Reshaping a nanobody against the Escherichia coli repressor of dicB

We begin with a nanobody, a single antibody domain whose binding loops are CDR1, CDR2 and CDR3, and at the outset it cannot be placed on its target with any confidence. That target is the repressor protein of division inhibition gene dicB, from Escherichia coli. Every structure and binding outcome here is a computational prediction, and none comes from an experiment.

The starting nanobody: EVQLLESGGGLVQPGGSLRLSCAASGFTFSDYSMSWVRQAPGKGPEWVSAILGDGSYADYADSVKGRFTISRDNSKNTLYLQMNSLRAEDTAVYYCAKGGGRTGSGLDYRGQGTLVTVSS

The target: MLKTDALLYFGSKTKLAQAAGIRLASLYSWKGDLVPEGRAMRLQEASGGELQYDPKVYDEYRKTKRAGRLNNENHS

Folding the sequences together gives this model.
């Protein structure tokens, strides 16, 4: 679930934070392009299924991170 | 009452350009994401683009990326879609909608639409 899709669906950062069950300040701590996996199911439900949680997207993200690609790119 | 009025549609040749407008009233325009949705004859609605209420972020369907630009003027309560490099497959009725949802949850708050025909 992309952060930008969720943001557009809910209309503002405040509304997205409310739908995710978090404070607005917690939203600003979200890193990367994905909604945190622990919030994705709640956002799918709050959107009536328009935003979709796909666990394979998160599994692939973790495999890339676990393979150390981000650490090997520390030259940037 | 929420009112949305699309305009700027017409007949254009492939490769041509059009700019669509949507006049909004009955709500605080700047508080809401806005979207363009199109419906080709005999087909279901297709999400085209959406923009945040403050205009700080926009996104597009893959089929229109690089050709279409969504924008808004919150001082005029107006949403725009600049369409360049038009193709026959862009032929549809174009609706503006209140909200940014991809699957048309905002279609209940859309205008009557403006027809775009792309034909030789």
């Amino acid at each position: 679930m992309l952060k930008t899709d969720a943001l557009l669906y809910f209309g503002s950062k405040t509304k997205l934070a409310q739908a995710a069950g978090i404070r607005l300040a917690s939203l600003y701590s979200w890193k990367g392009d994905l909604v945190p996996e622990g919030r994705a199911m709640r956002l799918q439900e709050a959107s009536g299924g328009e935003l979709q949680y796909d666990p394979k997207v998160y599994d692939e993200y973790r495999k890339t991170k676990r393979a150390g690609r981000l650490n090997n790119e520390n030259h940037s | 009452e929420v009112q949305l009025l699309e305009s700027g549609g017409g007949l254009v040749q492939p490769g041509g350009s059009l700019r669509l407008s949507c006049a909004a009233s009955g709500f605080t325009f700047s508080d809401y994401s806005m979207s363009w949705v199109r419906q080709a004859p005999g087909k279901g609605p297709e999400w085209v683009s959406a923009i945040l209420g403050d205009g700080s972020y926009a996104d597009y369907a893959d089929s229109v990326k690089g050709r279409f630009t969504i924008s808004r003027d919150n001082s005029k309560n107006t949403l725009y879609l600049q369409m360049n490099s038009l193709r026959a497959e862009d032929t549809a009725v174009y609706y503006c909608a209140k909200g940014g949802g991809r699957t048309g949850s905002g279609l209940d708050y859309r205008g009557q639409g403006t027809l775009v025909t792309v034909s030789s």

Residues are numbered straight along each chain, without an antibody numbering scheme. Each step makes mutations in the best design so far, which we call the template, and is judged against it.

We start in CDR2 with Ala50Tyr, and the variant underperforms in silico. A methyl group gives way to a large aromatic ring, but the nanobody has no reliable placement either before or after, so contacts cannot explain the loss. The starting design remains the template.

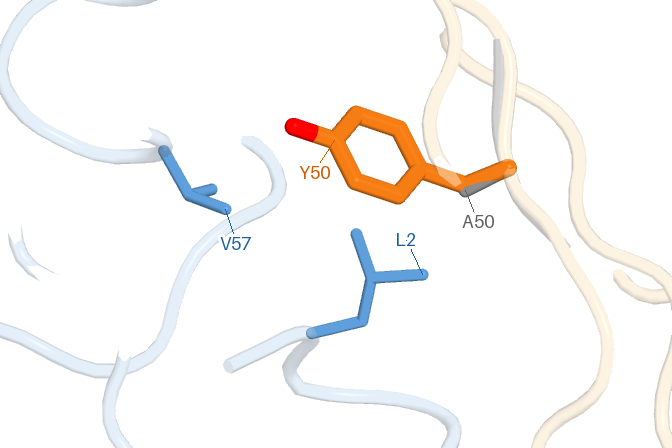
Ala50Tyr, with the earlier binder laid onto the new pose, the old side chain in gray, the new one in orange, and target Leu2 and Val57 in blue. Each close-up shows one of several predicted models, with close polar atoms joined by dashes; the text follows the consensus of the predictions, so the two can differ.

Next come Gly101Asn and Ser105Lys in CDR3, and the modelled interaction gets stronger. The nanobody now takes up a definite position. Its Asn101 lies against target Tyr9 and hydrogen bonds to target Glu50, while its Lys105 rests on that same glutamate. An amide donor and a positive side chain are both plausible partners for an acidic residue, though this step cannot divide the credit between them. Both mutations enter the template.

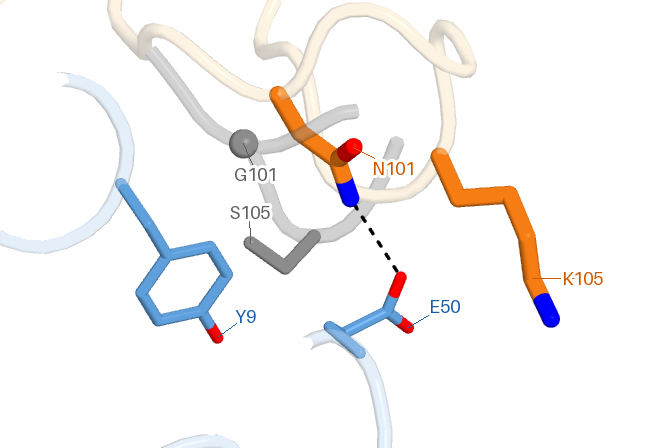
Gly101Asn and Ser105Lys beside target Tyr9 and Glu50.

Pairing Asp31His in CDR1 with Tyr57Val in CDR2 is expected to reduce affinity. In the template, Asp31 has a backbone hydrogen bond with target Lys15, and the ring of Tyr57 covers target Thr4 and Leu8, both on a helix. With the two replaced, the placement becomes uncertain again. Either change could be responsible, and we keep neither.

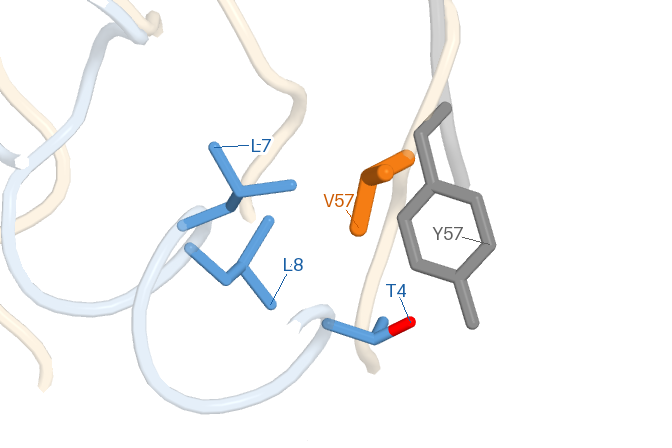
Tyr57Val near target Thr4, Leu7 and Leu8.

With Ile51Met and Leu52Thr, neighbors in CDR2, the modelled interaction gets weaker. Binder position 51 only grazes target Leu8 in either form. Leu52, however, sits against target Leu7, Leu8 and Gly11, and the shorter, more polar threonine keeps only the leucines. Over in CDR3, Lys105 gains a salt bridge to target Glu50, but Asn101 comes off target Tyr9 and Arg102 loses its salt bridge to target Asp5. Poorer hydrophobic coverage at 52 is a reasonable suspect, and the template stands.

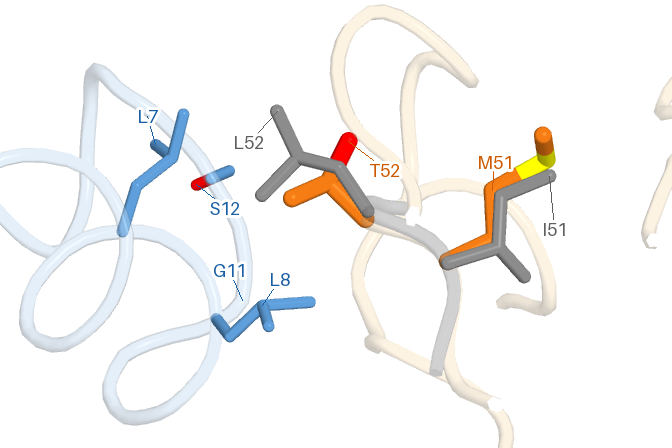
Leu52Thr and Ile51Met with target Leu7, Leu8, Gly11 and Ser12.

Now Asp31His is combined with Thr103Lys in CDR3, and predicted affinity is about unchanged. His31 gives up the backbone hydrogen bond to target Lys15 and merely brushes that region. Thr103 has only a faint contact with target Glu50, and Lys103 finds no lasting partner here. Elsewhere, binder Lys105 gains a salt bridge to Glu50, while Leu52 and Asn101 lose their packing against target Gly11 and Tyr9, respectively. Gains and losses may simply cancel, and the pair is not adopted.

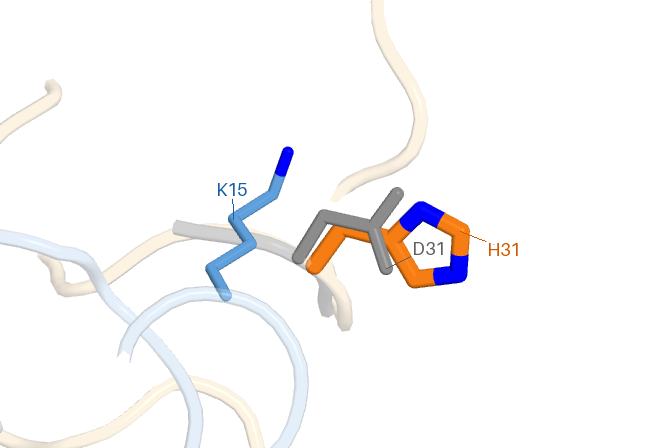
Asp31His next to target Lys15.

Leu52Ala together with Lys105Ser underperforms in silico. Both mutations shorten side chains that touch the target: the leucine at target Leu7, Leu8 and Gly11, and the lysine at target Glu50. The variant has no dependable pose, perhaps because CDR2 and CDR3 lose support at once. We stay with the template.

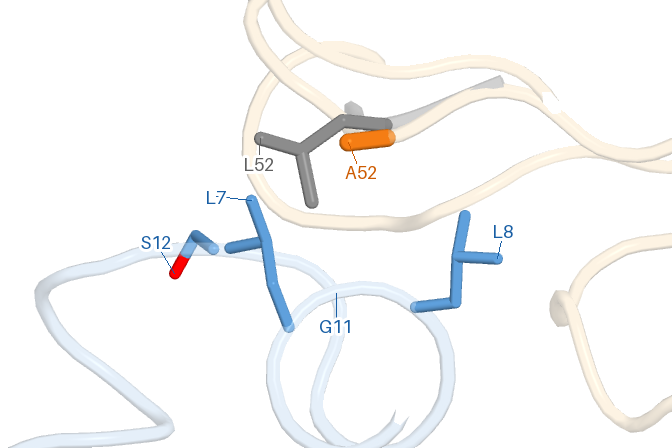
Leu52Ala with target Leu7, Leu8, Gly11 and Ser12.

The next step joins Tyr57Val and Thr103Lys, and this pair outperforms the template in silico. Val57 still meets target Thr4, although it lacks the tyrosine's reach to Leu8. Lys103 now hydrogen bonds to the backbone of target Glu50, which threonine hardly reaches. In addition, binder Asp59 settles against Thr4 and binder Lys105 forms a salt bridge with Glu50.

Notice that each mutation has already appeared alongside Asp31His without a gain. The histidine may mask a benefit, or these two may work best together; we never see either alone. Both are carried forward.

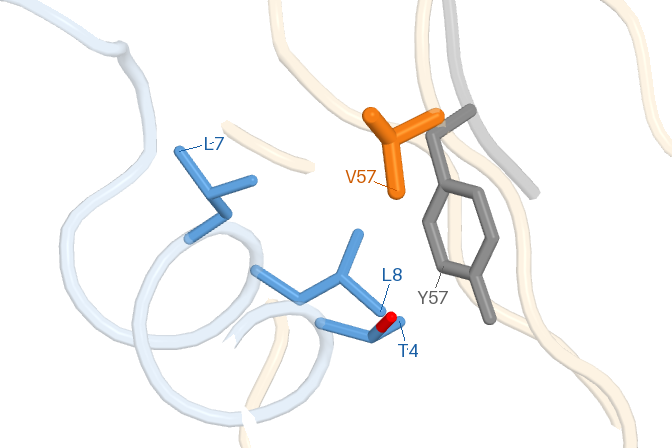
Tyr57Val alongside target Thr4, Leu7 and Leu8.

Asn101Gly and Lys103Thr restore two starting residues in CDR3, and the modelled interaction gets much weaker. In the template, Asn101 touches target Tyr9 and hydrogen bonds to target Glu50, while Lys103 bonds to that glutamate's backbone. Without them the nanobody cannot be reliably positioned. This suggests that the polar contacts around Glu50 act as an anchor, although glycine may also loosen the loop. Asn101 and Lys103 stay.

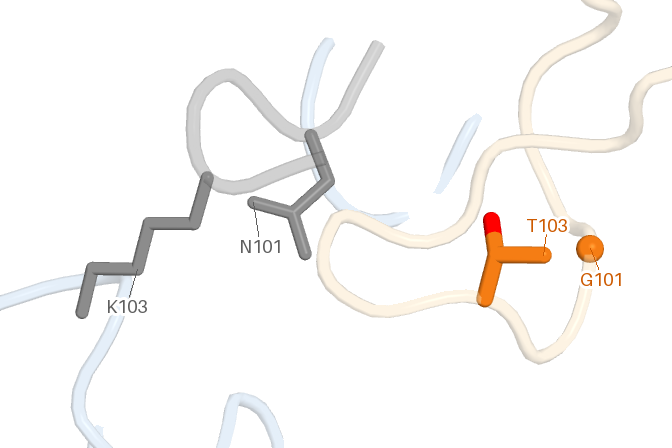
Asn101Gly and Lys103Thr, with the earlier binder laid onto the new pose and no target residue near enough to draw.

Asp31Tyr in CDR1 with Ala50Gly in CDR2 is expected to reduce affinity sharply. The template's Asp31 has its backbone hydrogen bond with target Lys15, and the methyl of Ala50 rests on target Leu8. The variant has no trustworthy pose to inspect. We can suspect both the bulky ring replacing an acid near a lysine and the missing methyl beside a leucine, but we cannot separate them. Both are dropped.

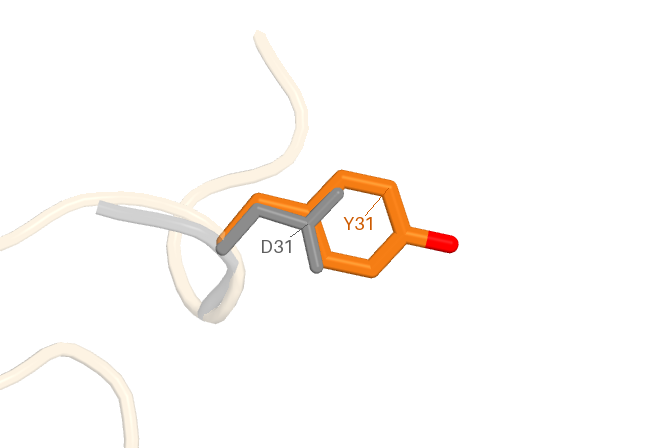
Asp31Tyr, with the earlier binder superimposed on the new pose and no target residue within drawing range.

On its own, Lys105Ser underperforms in silico by a wide margin. Lysine lies along target Glu50 and pairs with its charge, whereas the short, neutral serine holds no steady contact. The effect spreads to the other loops: Asp31 loses its backbone hydrogen bond with target Lys15, and Ser33 and Leu52 lose their packing against target Leu8. In this template, the salt bridge seems to steady the whole interface, and we retain the lysine.

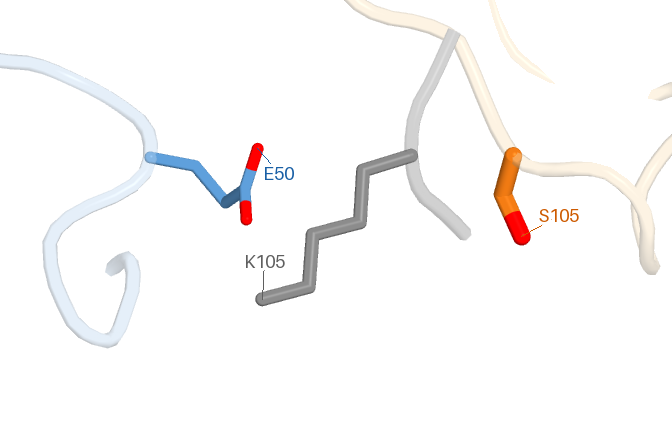
Lys105Ser beside target Glu50.

When Ser33Ala in CDR1 accompanies Leu52Ala, the modelled interaction gets weaker. Ala33 still touches target Leu8, but it has no hydroxyl to make serine's hydrogen bond to that residue's backbone. Leu52 by now spans target Leu7, Leu8, Gly11, Ser12 and Lys13, and alanine reaches only Leu7.

The surroundings shift as well. Binder Val57 moves against the target leucines, Ala50 and Asp59 lose their packing, and Asp31 trades its hydrogen bond with target Lys15 for simple contact. The rearrangement apparently fails to make up the loss, and the template is unchanged.

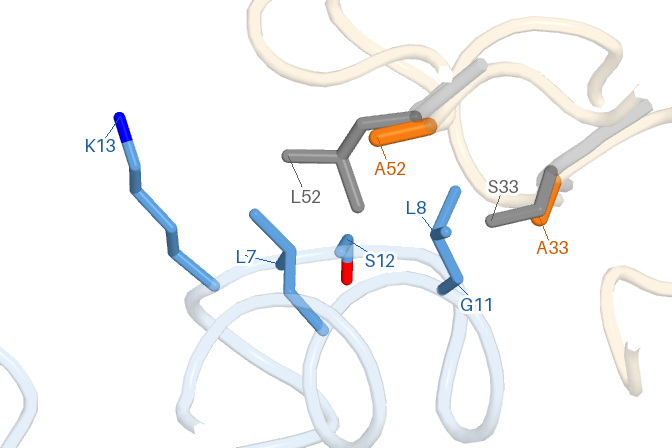
Leu52Ala and Ser33Ala with target Leu7, Leu8, Gly11, Ser12 and Lys13.

Leu52Ala paired with Lys103Arg is expected to lower affinity. Arginine makes a salt bridge with target Glu50 in place of lysine's backbone hydrogen bond, and Ala52 again keeps only target Leu7. On the binder, Val57 moves onto the target leucines and Tyr32 onto target Lys15, while Asp31 loses its hydrogen bond and Ala50 and Asp59 their packing. Such a similar shift with a different partner mutation points toward the missing leucine, without isolating it. Neither change is kept.

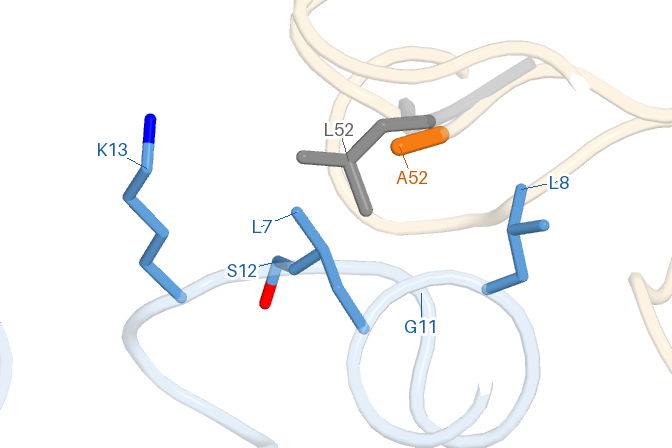
Leu52Ala among target Leu7, Leu8, Gly11, Ser12 and Lys13.

Turning to CDR1, Tyr32Glu is expected to enhance affinity greatly. The tyrosine only skims target Gly11 and Lys15, whereas glutamate forms a salt bridge with Lys15. Because this is a single mutation, the credit is clear. The likely reason is that a large ring contributing little is exchanged for a negative charge within reach of a positive one. Glu32 joins the template.

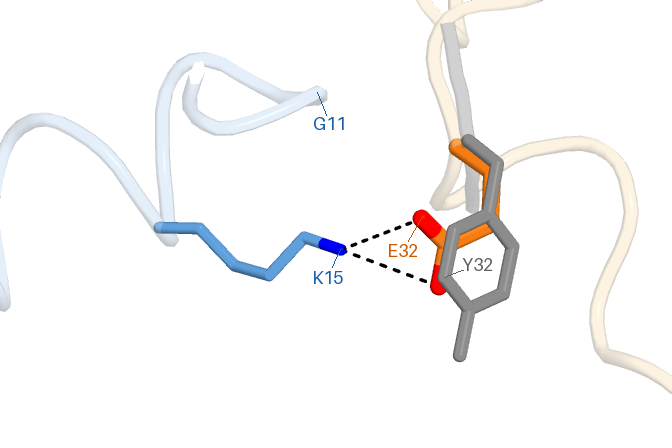
Tyr32Glu near target Gly11 and Lys15.

With Gly53Gln in CDR2 and Asn101Val in CDR3, the modelled interaction gets far weaker. Gly53 shares a backbone-to-backbone hydrogen bond with target Gly11, and glutamine instead leans on target Ser12. Val101 preserves contact with target Tyr9, but its side chain cannot hydrogen bond to Glu50. The binder also loses the Glu32 salt bridge and some packing by Ser33 and Leu52. Its framework Lys65 picks up hydrogen bonds to His75 and Ser76 at the target's tail, which appear to be poor compensation. Either mutation could drive the loss, and both are set aside.

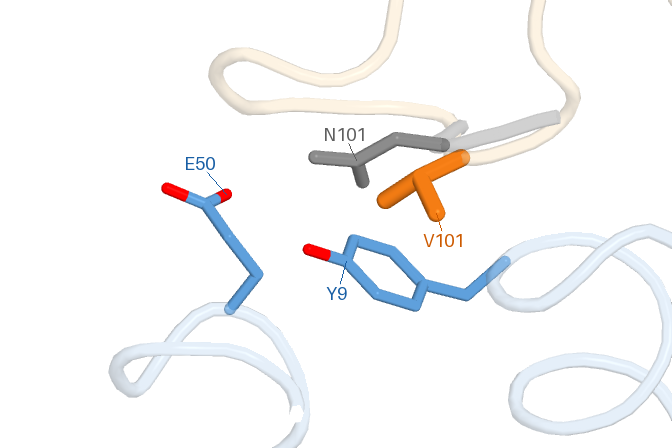
Asn101Val with target Tyr9 and Glu50.

Asp59Ser, in CDR2, performs about level with the template in silico. Aspartate rests against target Thr4 but sits close to the like charge of target Asp5. Serine removes that repulsion along with the packing, and just brushes target Leu8. Binder Arg102 gains a salt bridge with Asp5, while Leu52 loses touch with target Ser12. It looks like an even trade, and Asp59 remains.

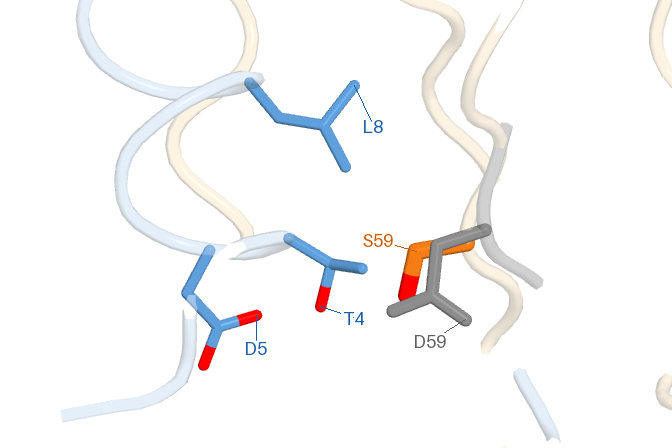
Asp59Ser near target Thr4, Asp5 and Leu8.

Combining Lys103Arg and Lys105Ser leaves the modelled interaction about as strong as before. Arginine preserves the hydrogen bond to the backbone of target Glu50, while serine gives up the salt bridge and scarcely meets that residue. Recall how costly Lys105Ser is in the earlier template. Glu32 may now secure the interface from another side, or Arg103 may compensate; the contacts do not settle which. The template keeps both lysines.

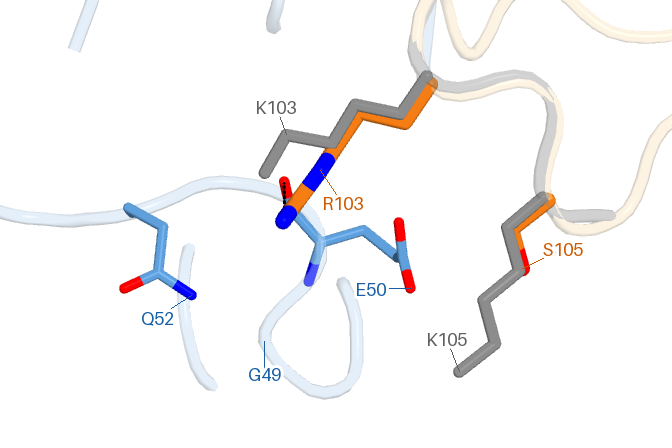
Lys103Arg and Lys105Ser with target Gly49, Glu50 and Gln52.

Glu32Trp underperforms heavily in silico. The salt bridge with target Lys15 is no longer possible, and the nanobody's position becomes uncertain. Glutamate has now fared far better than both tyrosine and tryptophan here, which suggests that this spot rewards complementary charge over aromatic bulk. Glu32 stays.

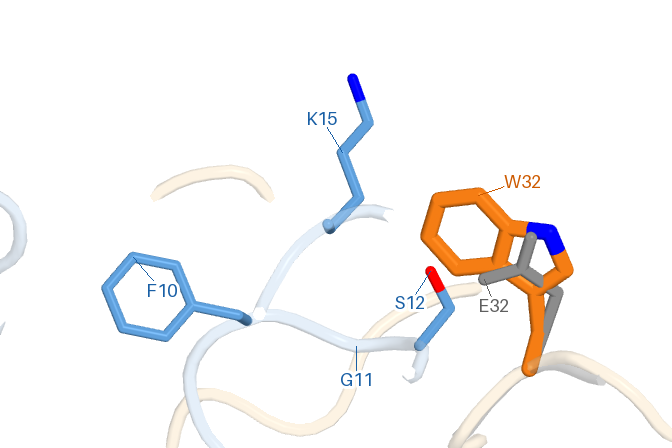
Glu32Trp, with the earlier binder laid onto the new pose, near target Phe10, Gly11, Ser12 and Lys15.

Back in CDR3, Asn101His is expected to reduce affinity. Histidine reproduces the asparagine's contact with target Tyr9 and its hydrogen bond to target Glu50, and even adds packing against the glutamate. However, binder Lys103 loses its hydrogen bond to the Glu50 backbone. The larger ring may disturb its neighbor while satisfying its own partners, and we keep asparagine.

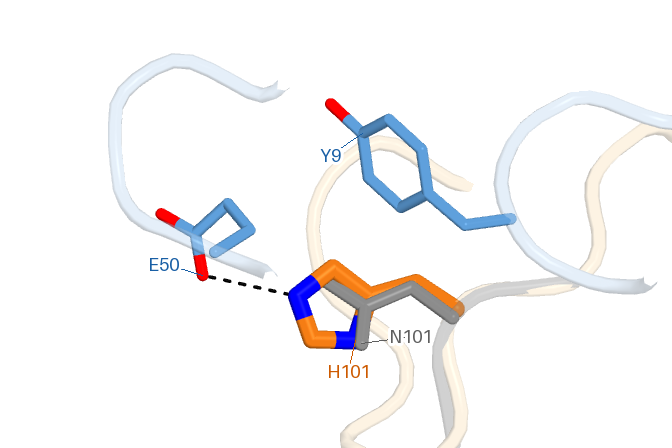
Asn101His beside target Tyr9 and Glu50.

The best design overall therefore carries Tyr32Glu, Tyr57Val, Gly101Asn, Thr103Lys and Ser105Lys. It far outperforms the starting nanobody in silico, and its interface is predicted with confidence.

Its sequence: EVQLLESGGGLVQPGGSLRLSCAASGFTFSDESMSWVRQAPGKGPEWVSAILGDGSVADYADSVKGRFTISRDNSKNTLYLQMNSLRAEDTAVYYCAKGGNRKGKGLDYRGQGTLVTVSS

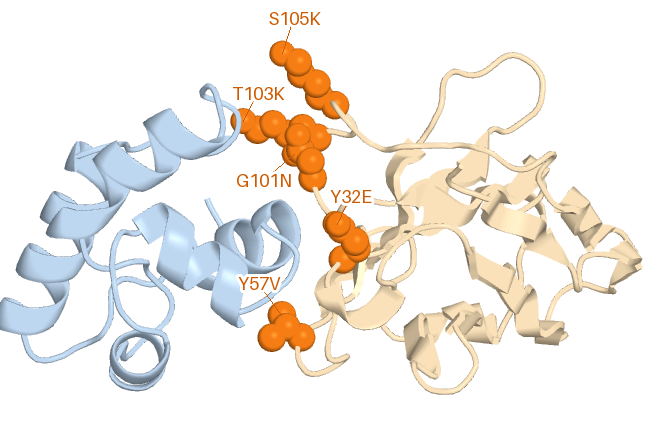
The whole final complex, with the target in pale blue, the binder in pale orange, and side chains that differ from the start as orange spheres.

So what does this target want from a binder? At its basic patch, the predictions favor acidic side chains: above all Glu32 facing target Lys15, with Asp31 making a backbone hydrogen bond there and Asp54 forming a salt bridge with target Lys13. Around target Leu7, Leu8 and the adjoining loop, they favor a leucine-sized hydrophobic group at binder position 52, surrounded by the small Ser33, Ala50 and Gly53, although most of that evidence comes from paired mutations.

At target Tyr9 and Glu50, the predictions favor a compact hydrogen-bonding residue at binder position 101, with asparagine the best tried, and long positive side chains at 103 and 105. There is some latitude, since serine is tolerated at 59, and also at 105 when Glu32 and Arg103 are present. The changes to avoid, as modelled, are aromatic rings at 32, shrinking Leu52, swapping out the small residues around it, and stripping polar contacts from target Glu50 without support elsewhere.